# Minibinder design against aminodeoxychorismate/anthranilate synthase component II

This site asks a binder to satisfy the backbone hydrogen-bonding groups of an exposed β-strand while accommodating a mixture of hydrophobic and charged side chains around it. The target is aminodeoxychorismate/anthranilate synthase component II from Flavobacteriales, and the binder has 64 residues. Nothing here was measured: all structures and outcomes are computational predictions.

Target sequence: MSKLIIIDNYDSFTYNLVHYLEPYCKELLVFRNDRILHNKISNNHKILLSPGPGLPSDNEELLKVIDKYYLTNNILGVCLGFQAIGEYFGASLFNLQKVRHGIQTKLQVLNHEILFKDLPQNFLIGHYHSWIIKNLPNFFVVSAVDYENNVMAFKHKDLNIYGIQFHPESILTENGQQILKNWIKS

Starting binder: GVTLEEAREFDTYKELLEEYPDARVVIEYEGDGLPIYEIFFDPDGDEYYNFIIDEDDNILEVYD

In silico complex, binder last:
Amino acid sequence: MSKLIIIDNYDSFTYNLVHYLEPYCKELLVFRNDRILHNKISNNHKILLSPGPGLPSDNEELLKVIDKYYLTNNILGVCLGFQAIGEYFGASLFNLQKVRHGIQTKLQVLNHEILFKDLPQNFLIGHYHSWIIKNLPNFFVVSAVDYENNVMAFKHKDLNIYGIQFHPESILTENGQQILKNWIKS
Amino acid sequence: GVTLEEAREFDTYKELLEEYPDARVVIEYEGDGLPIYEIFFDPDGDEYYNFIIDEDDNILEVYD
Repeated sequence: MSKLIIIDNYDSFTYNLVHYLEPYCKELLVFRNDRILHNKISNNHKILLSPGPGLPSDNEELLKVIDKYYLTNNILGVCLGFQAIGEYFGASLFNLQKVRHGIQTKLQVLNHEILFKDLPQNFLIGHYHSWIIKNLPNFFVVSAVDYENNVMAFKHKDLNIYGIQFHPESILTENGQQILKNWIKS
Repeated sequence: GVTLEEAREFDTYKELLEEYPDARVVIEYEGDGLPIYEIFFDPDGDEYYNFIIDEDDNILEVYD
């Protein structure tokens, strides 16, 4: 069973993430992003960076968490967390002309390793964002894209660093629980 | 498994986890200056206990 840290970015759906991941965890600690007890985080913890309001630049503590742990810990970023990982490593944020809030689009899986193990190549995902990343550095693999070829998931080639733009915890996302299970058991 | 009275005998939740390898814990740390709210899962079933802990992992209170 895994040891998990969730960094909660004041996200209204963090409870759903806890609920789906707790059965796989010996220990699951949730910290708000403005009160992280670093002395309780060890190299054998996986770290989940939750969704949340705003941009990575509005969440300096989130970027500090990535900086402190990216070499030693397995990290998954969801939505805001995805964007924070992207920006930390040099990707750019781009504002969509139309906000995607509570809509489904089709995901195309390009790499099944870890996150998408044993999942279909295409399935519906739920969106709650107005920003996407661009200019993802080449030390990341693009794991999935949407129908407009926007990056929806990535993994680092050498480190255990993962990101998904959509919400695996949403009822609108097919296979979302399995994506979380694939990650926590990796 | 672990009863409420047995859980109350531990000084820290980490000592509890060492004694009962099948036990699982979920701990939610509130924001700055707020009370810490804790959730434990009983290793032997659907039952869980709620704990209040301090920043040094000391168990302050246990209830079901």

In the starting model, the binder's first strand pairs with the target through backbone hydrogen bonds from binder V25 and I27 and Y29 to target K26, L28 and V30. Nearby, binder D32 and E55 form salt bridges with target R35, and binder D57 forms one with target K40. Each design is built on, and compared with, the best so far, called the reference. Substitutions always refer to the binder.

1. L17H/R24Q is expected to hurt badly. In the reference, binder L17 in the second helix rests against target K26, while R24 in the first strand lies along target M1, C25 and K26 and hydrogen-bonds to the backbone of E22. The variant cannot be placed reliably. Histidine is more polar than leucine and glutamine is shorter than arginine, so either could weaken these contacts.

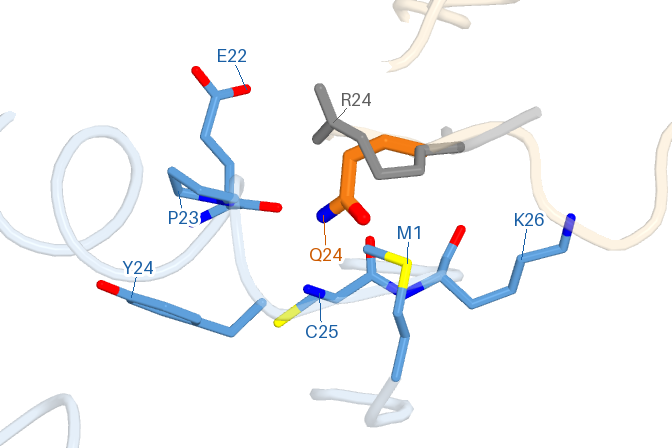
R24Q laid onto the reference pose near target M1, E22, C25 and K26, with the old side chain gray, the new one orange and target residues blue. Each close-up shows one of several predicted models, with close polar atoms joined by dashes; the text counts only contacts that most of the models share.

2. V26P/E28Y scores far below the reference. Both positions lie in the pairing strand, where binder V26 touches target L28 and binder E28 touches target V30. No dependable complex emerges. Proline lacks a backbone NH and fits poorly within a β-strand, making it a plausible cause, although the tyrosine's effect cannot be separated.

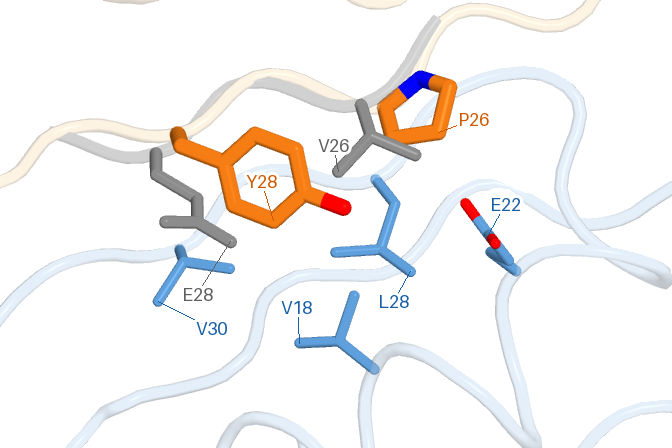
V26P and E28Y with target V18, E22, L28 and V30.

3. K14L/P21I is expected to reduce affinity sharply. Binder K14, in the second helix, only grazes target E27, and the backbone of loop residue P21 hydrogen-bonds to target K26. The new pose is uncertain. Removing a positive charge near a glutamate could matter, as could relaxing the loop that proline constrains.

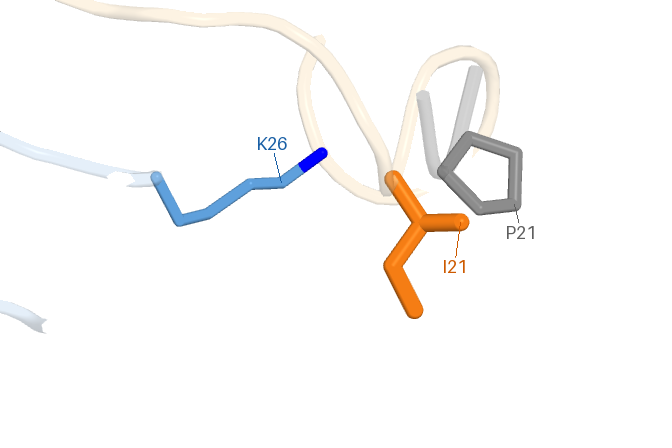
P21I laid onto the reference pose beside target K26.

4. D57T falls far below the reference. The aspartate sits in a binder loop and forms a salt bridge with target K40. Threonine is neutral and cannot make that ion pair, which may explain why the model no longer settles on a binding mode.

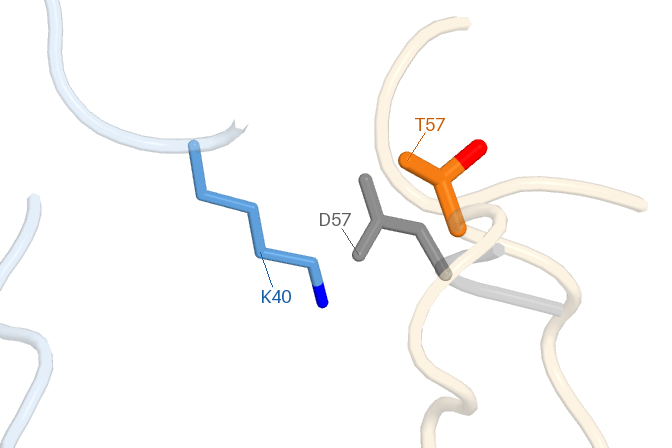
D57T beside target K40.

5. For Y20P/Y29E, a large loss of affinity is predicted. Binder Y20 is a loop residue that brushes target K26, whereas Y29, in the pairing strand, nestles against target L29, F31, L37 and K40. The variant has no trustworthy pose. Glutamate is a poor chemical match for that mostly hydrophobic patch, though proline may also disturb the loop.

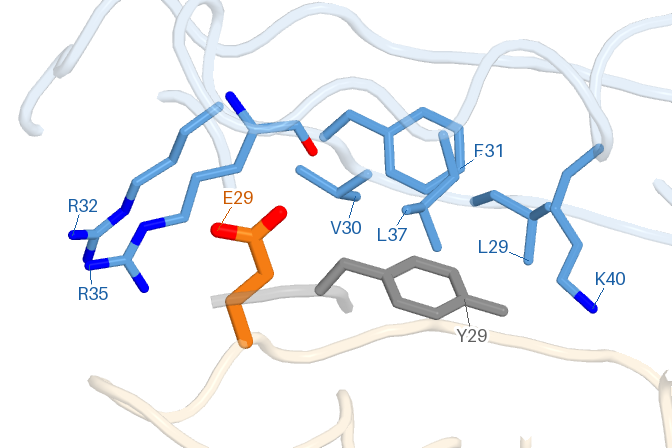
Y29E among target L29, F31, L37 and K40.

6. E9K is expected to help, and it becomes the reference. This position in the binder's first helix makes no persistent target contact with either side chain. Elsewhere, binder F40 replaces F41 against target E22, binder Y13 loses its hydrogen bond to target E27, and binder L17 leaves target K26. The contacts do not explain the gain; making this acidic binder less negative might act indirectly.

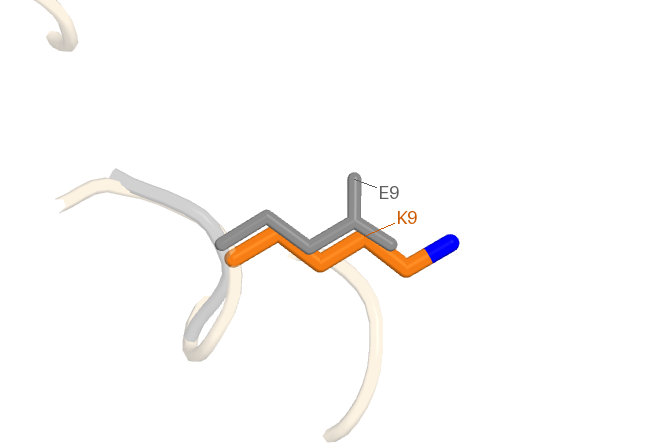
E9K, with the old binder laid onto the new pose and no target residue close enough to draw.

7. A23I/R24L scores well below the reference. The backbone of binder loop residue A23 hydrogen-bonds to target K26. Binder R24 now forms a salt bridge with target E22, as well as bonding to its backbone and touching target M1 and C25. Placement of the variant is unreliable. Leucine cannot supply arginine's polar interactions, and a branched isoleucine might strain the loop.

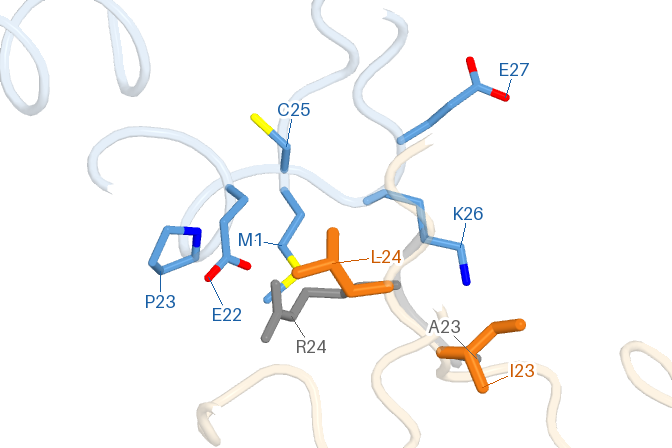
A23I and R24L laid onto the reference pose near target M1, E22, C25 and K26.

8. I27F/D32E is expected to hurt greatly. Binder I27 is central to the pairing, with backbone bonds to target L28 and V30 and a side chain against target L29. Binder D32, in the following loop, pairs with target R35. No clear pose is found. The ring may crowd the strand, or the longer acid may misplace its charge.

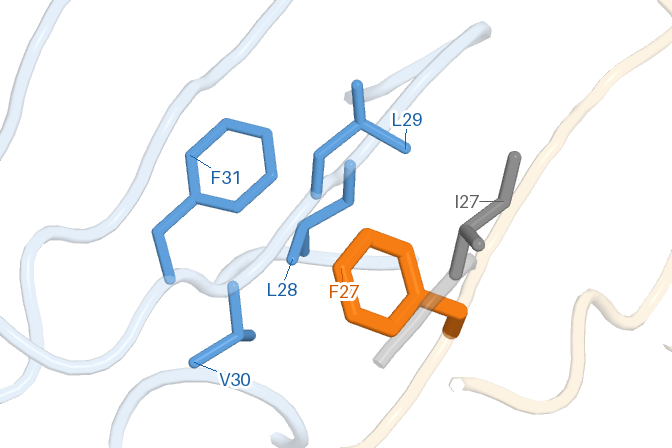
I27F beside target L28, L29, V30 and F31.

9. Y29F ranks far below the reference. Only a hydroxyl is removed from the binder ring that meets target L29, F31, L37 and K40, yet the complex becomes uncertain. The tyrosine's modelled hydrogen bonds to the target run through its backbone, so the contacts leave this sensitivity unexplained.

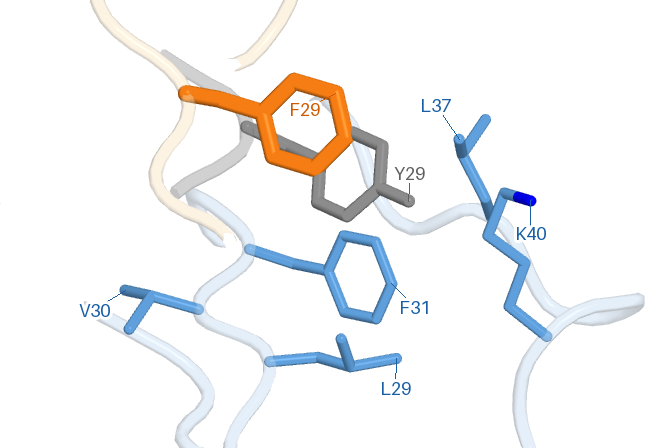
Y29F laid onto the reference pose among target L29, F31, L37 and K40.

10. G45S is expected to lower affinity substantially. This binder loop glycine has no lasting contact with the target, and the serine variant cannot be positioned with confidence. Glycine can adopt backbone angles that other residues resist, so the cost may lie in the binder's own fold.

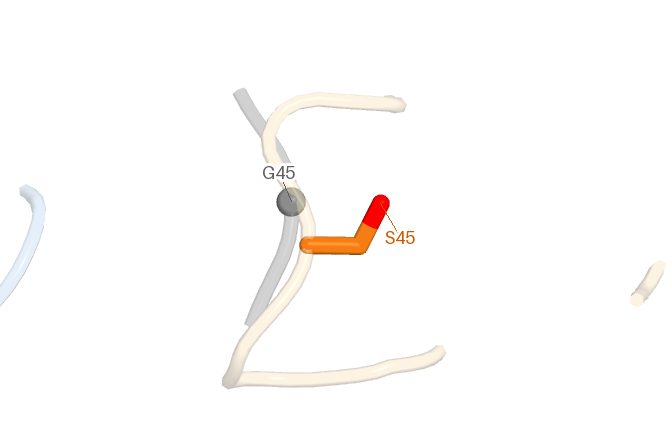
G45S, with no target residue close enough to draw.

11. D22G/D32E scores far lower than the reference. Binder D22, in the loop before the pairing strand, makes only glancing contact with target K26, while binder D32 holds the salt bridge to target R35. The resulting pose is unresolved. Glycine could loosen the loop. D32E also appears in design 8, but neither design isolates it.

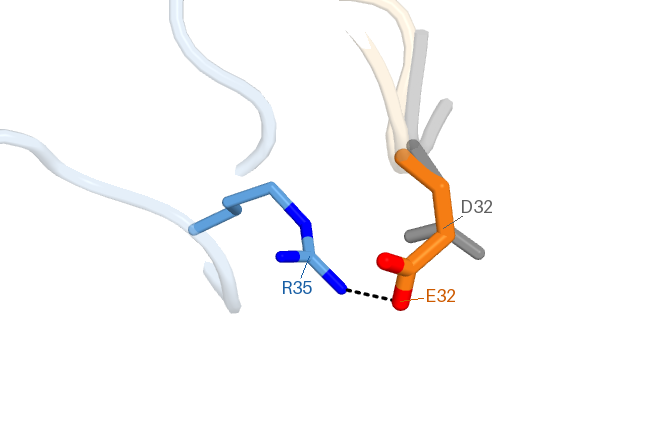
D32E beside target R35.

12. A steep drop in affinity is expected for V26L. The binder valine lies against target L28, and with leucine no convincing complex forms in the model. Both are hydrophobic, so shape probably matters: β-branched valine favors strands more than leucine does, and much more than the proline of design 2.

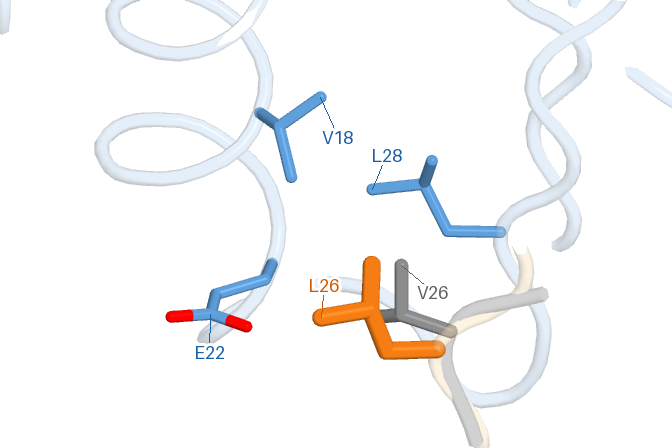
V26L near target V18, E22 and L28.

13. I27W/D32Q is expected to hurt severely. It puts a large ring where binder I27 meets target L29 and neutralizes the binder's partner for target R35. The binding mode is left in doubt. As in design 8, positions 27 and 32 change together, so crowding and a disturbed salt bridge are both possible causes.

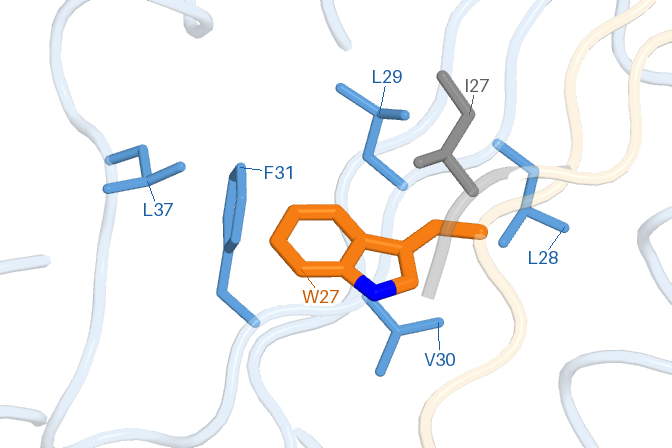
I27W near target L28, L29, V30, F31 and L37.

14. Y29W lands far below the reference. Tryptophan keeps an aromatic surface for target L29, F31 and L37, but gives no reliable pose. Taken with the phenylalanine and glutamate variants, this suggests that the position suits tyrosine's particular combination of size and polarity.

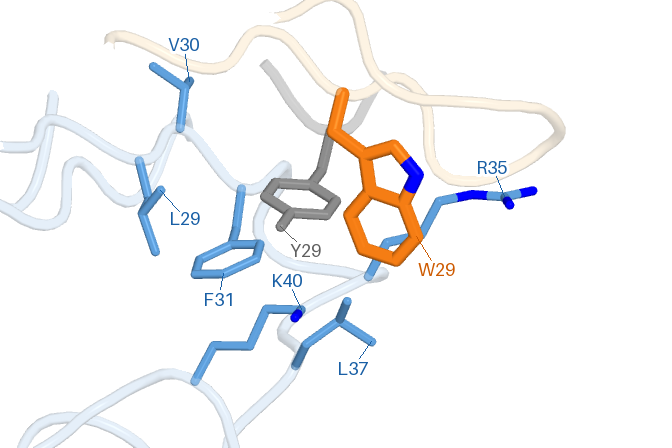
Y29W laid onto the reference pose among target L29, F31, L37 and K40.

15. F40Y is expected to reduce affinity considerably. Binder F40, in the second strand, has rested against target E22 since design 6. With tyrosine, the placement is unclear. The added hydroxyl may be hard to accommodate, though the contacts do not show why.

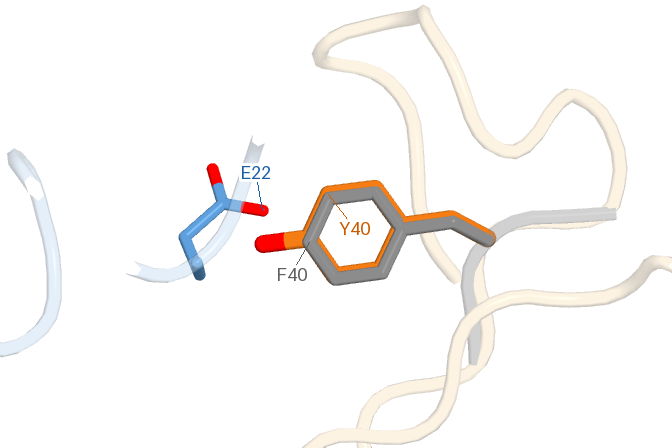
F40Y laid onto the reference pose beside target E22.

16. R24M scores far beneath the reference and isolates a position also changed in designs 1 and 7. Methionine could in principle still touch target M1 and C25, but it cannot reproduce the salt bridge or hydrogen bond with target E22. The pose is again uncertain. All three replacements are neutral, which suggests that arginine's charged tip matters.

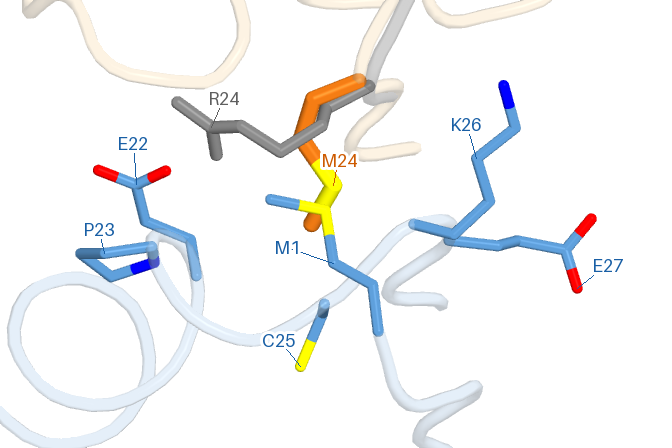
R24M laid onto the reference pose near target M1, E22, C25 and K26.

17. D22A/A23R is expected to hurt. Binder A22 skims target K26 much as the aspartate did. Binder R23 lies against target E22 and forms a salt bridge with it, while the backbone bond from A23 to target K26 is gone. The binder adopts a different pose, and the new ion pair apparently does not make up for the other changes.

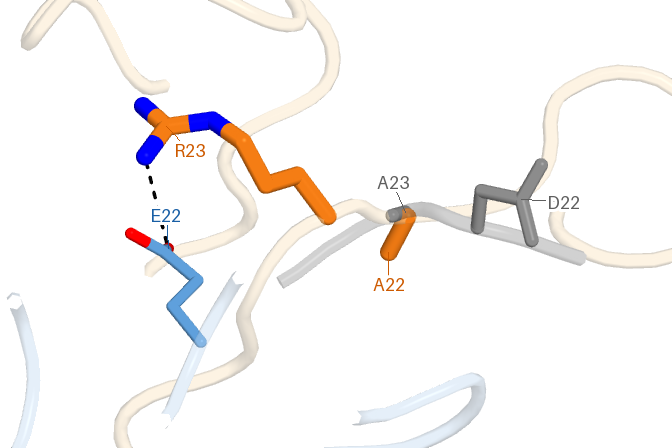
D22A and A23R near target E22, with the old binder laid onto the new pose.

18. G1M/E28I is expected to enhance affinity greatly, and it becomes the reference. Binder position 1 has no sustained target contact before or after. In the pairing strand, binder E28 touched target V30, whereas I28 reaches target Y15. A hydrophobic, β-branched residue suits both the strand and this aromatic neighbor, making E28I the likelier contributor, but it is not tested alone.

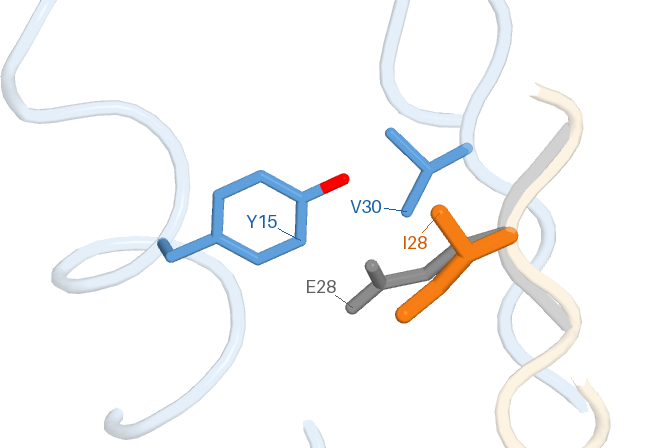
E28I with target Y15 and V30.

The best design overall is G1M/E9K/E28I, which scores far above the start and has a confidently predicted interface.

Final binder: MVTLEEARKFDTYKELLEEYPDARVVIIYEGDGLPIYEIFFDPDGDEYYNFIIDEDDNILEVYD

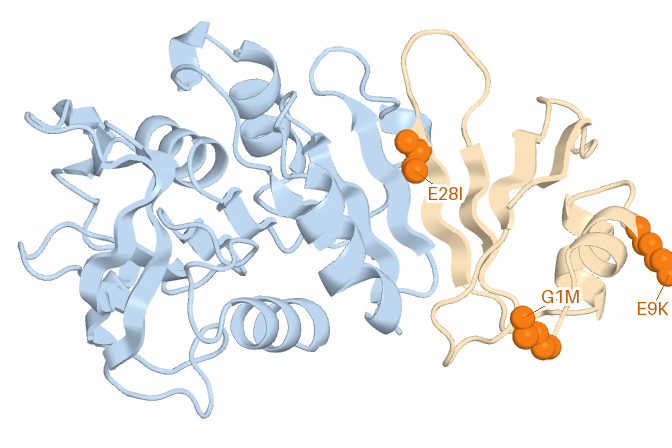
The final complex, with the target pale blue, the binder pale orange and side chains that differ from the start shown as orange spheres.

The predictions favor a binder strand whose positions 25, 27 and 29 pair with the backbone of target K26, L28 and V30. Its central side chains are hydrophobic and β-branched: V26 against target L28, I27 against target L29 and I28 against target Y15. Tyrosine is preferred at binder position 29, facing target L29, F31 and L37.

At one end of the strand, the models favor binder R24 and F40 against target E22, with the backbones of binder P21 and A23 bonding to target K26. At the other, binder D32 and the backbone of G31 engage target R35, although the need for aspartate is only tested in combination. Binder D57 is sensitive in the starting design, but its salt bridge is absent from the final interface.

The predictions argue against a neutral residue at binder position 24 and, less directly, against proline or bulky rings at positions 26 and 27. Even the conservative V26L, Y29F and F40Y fare poorly. Positions away from the target also need care, since the models favor keeping binder G45 and placing lysine at position 9.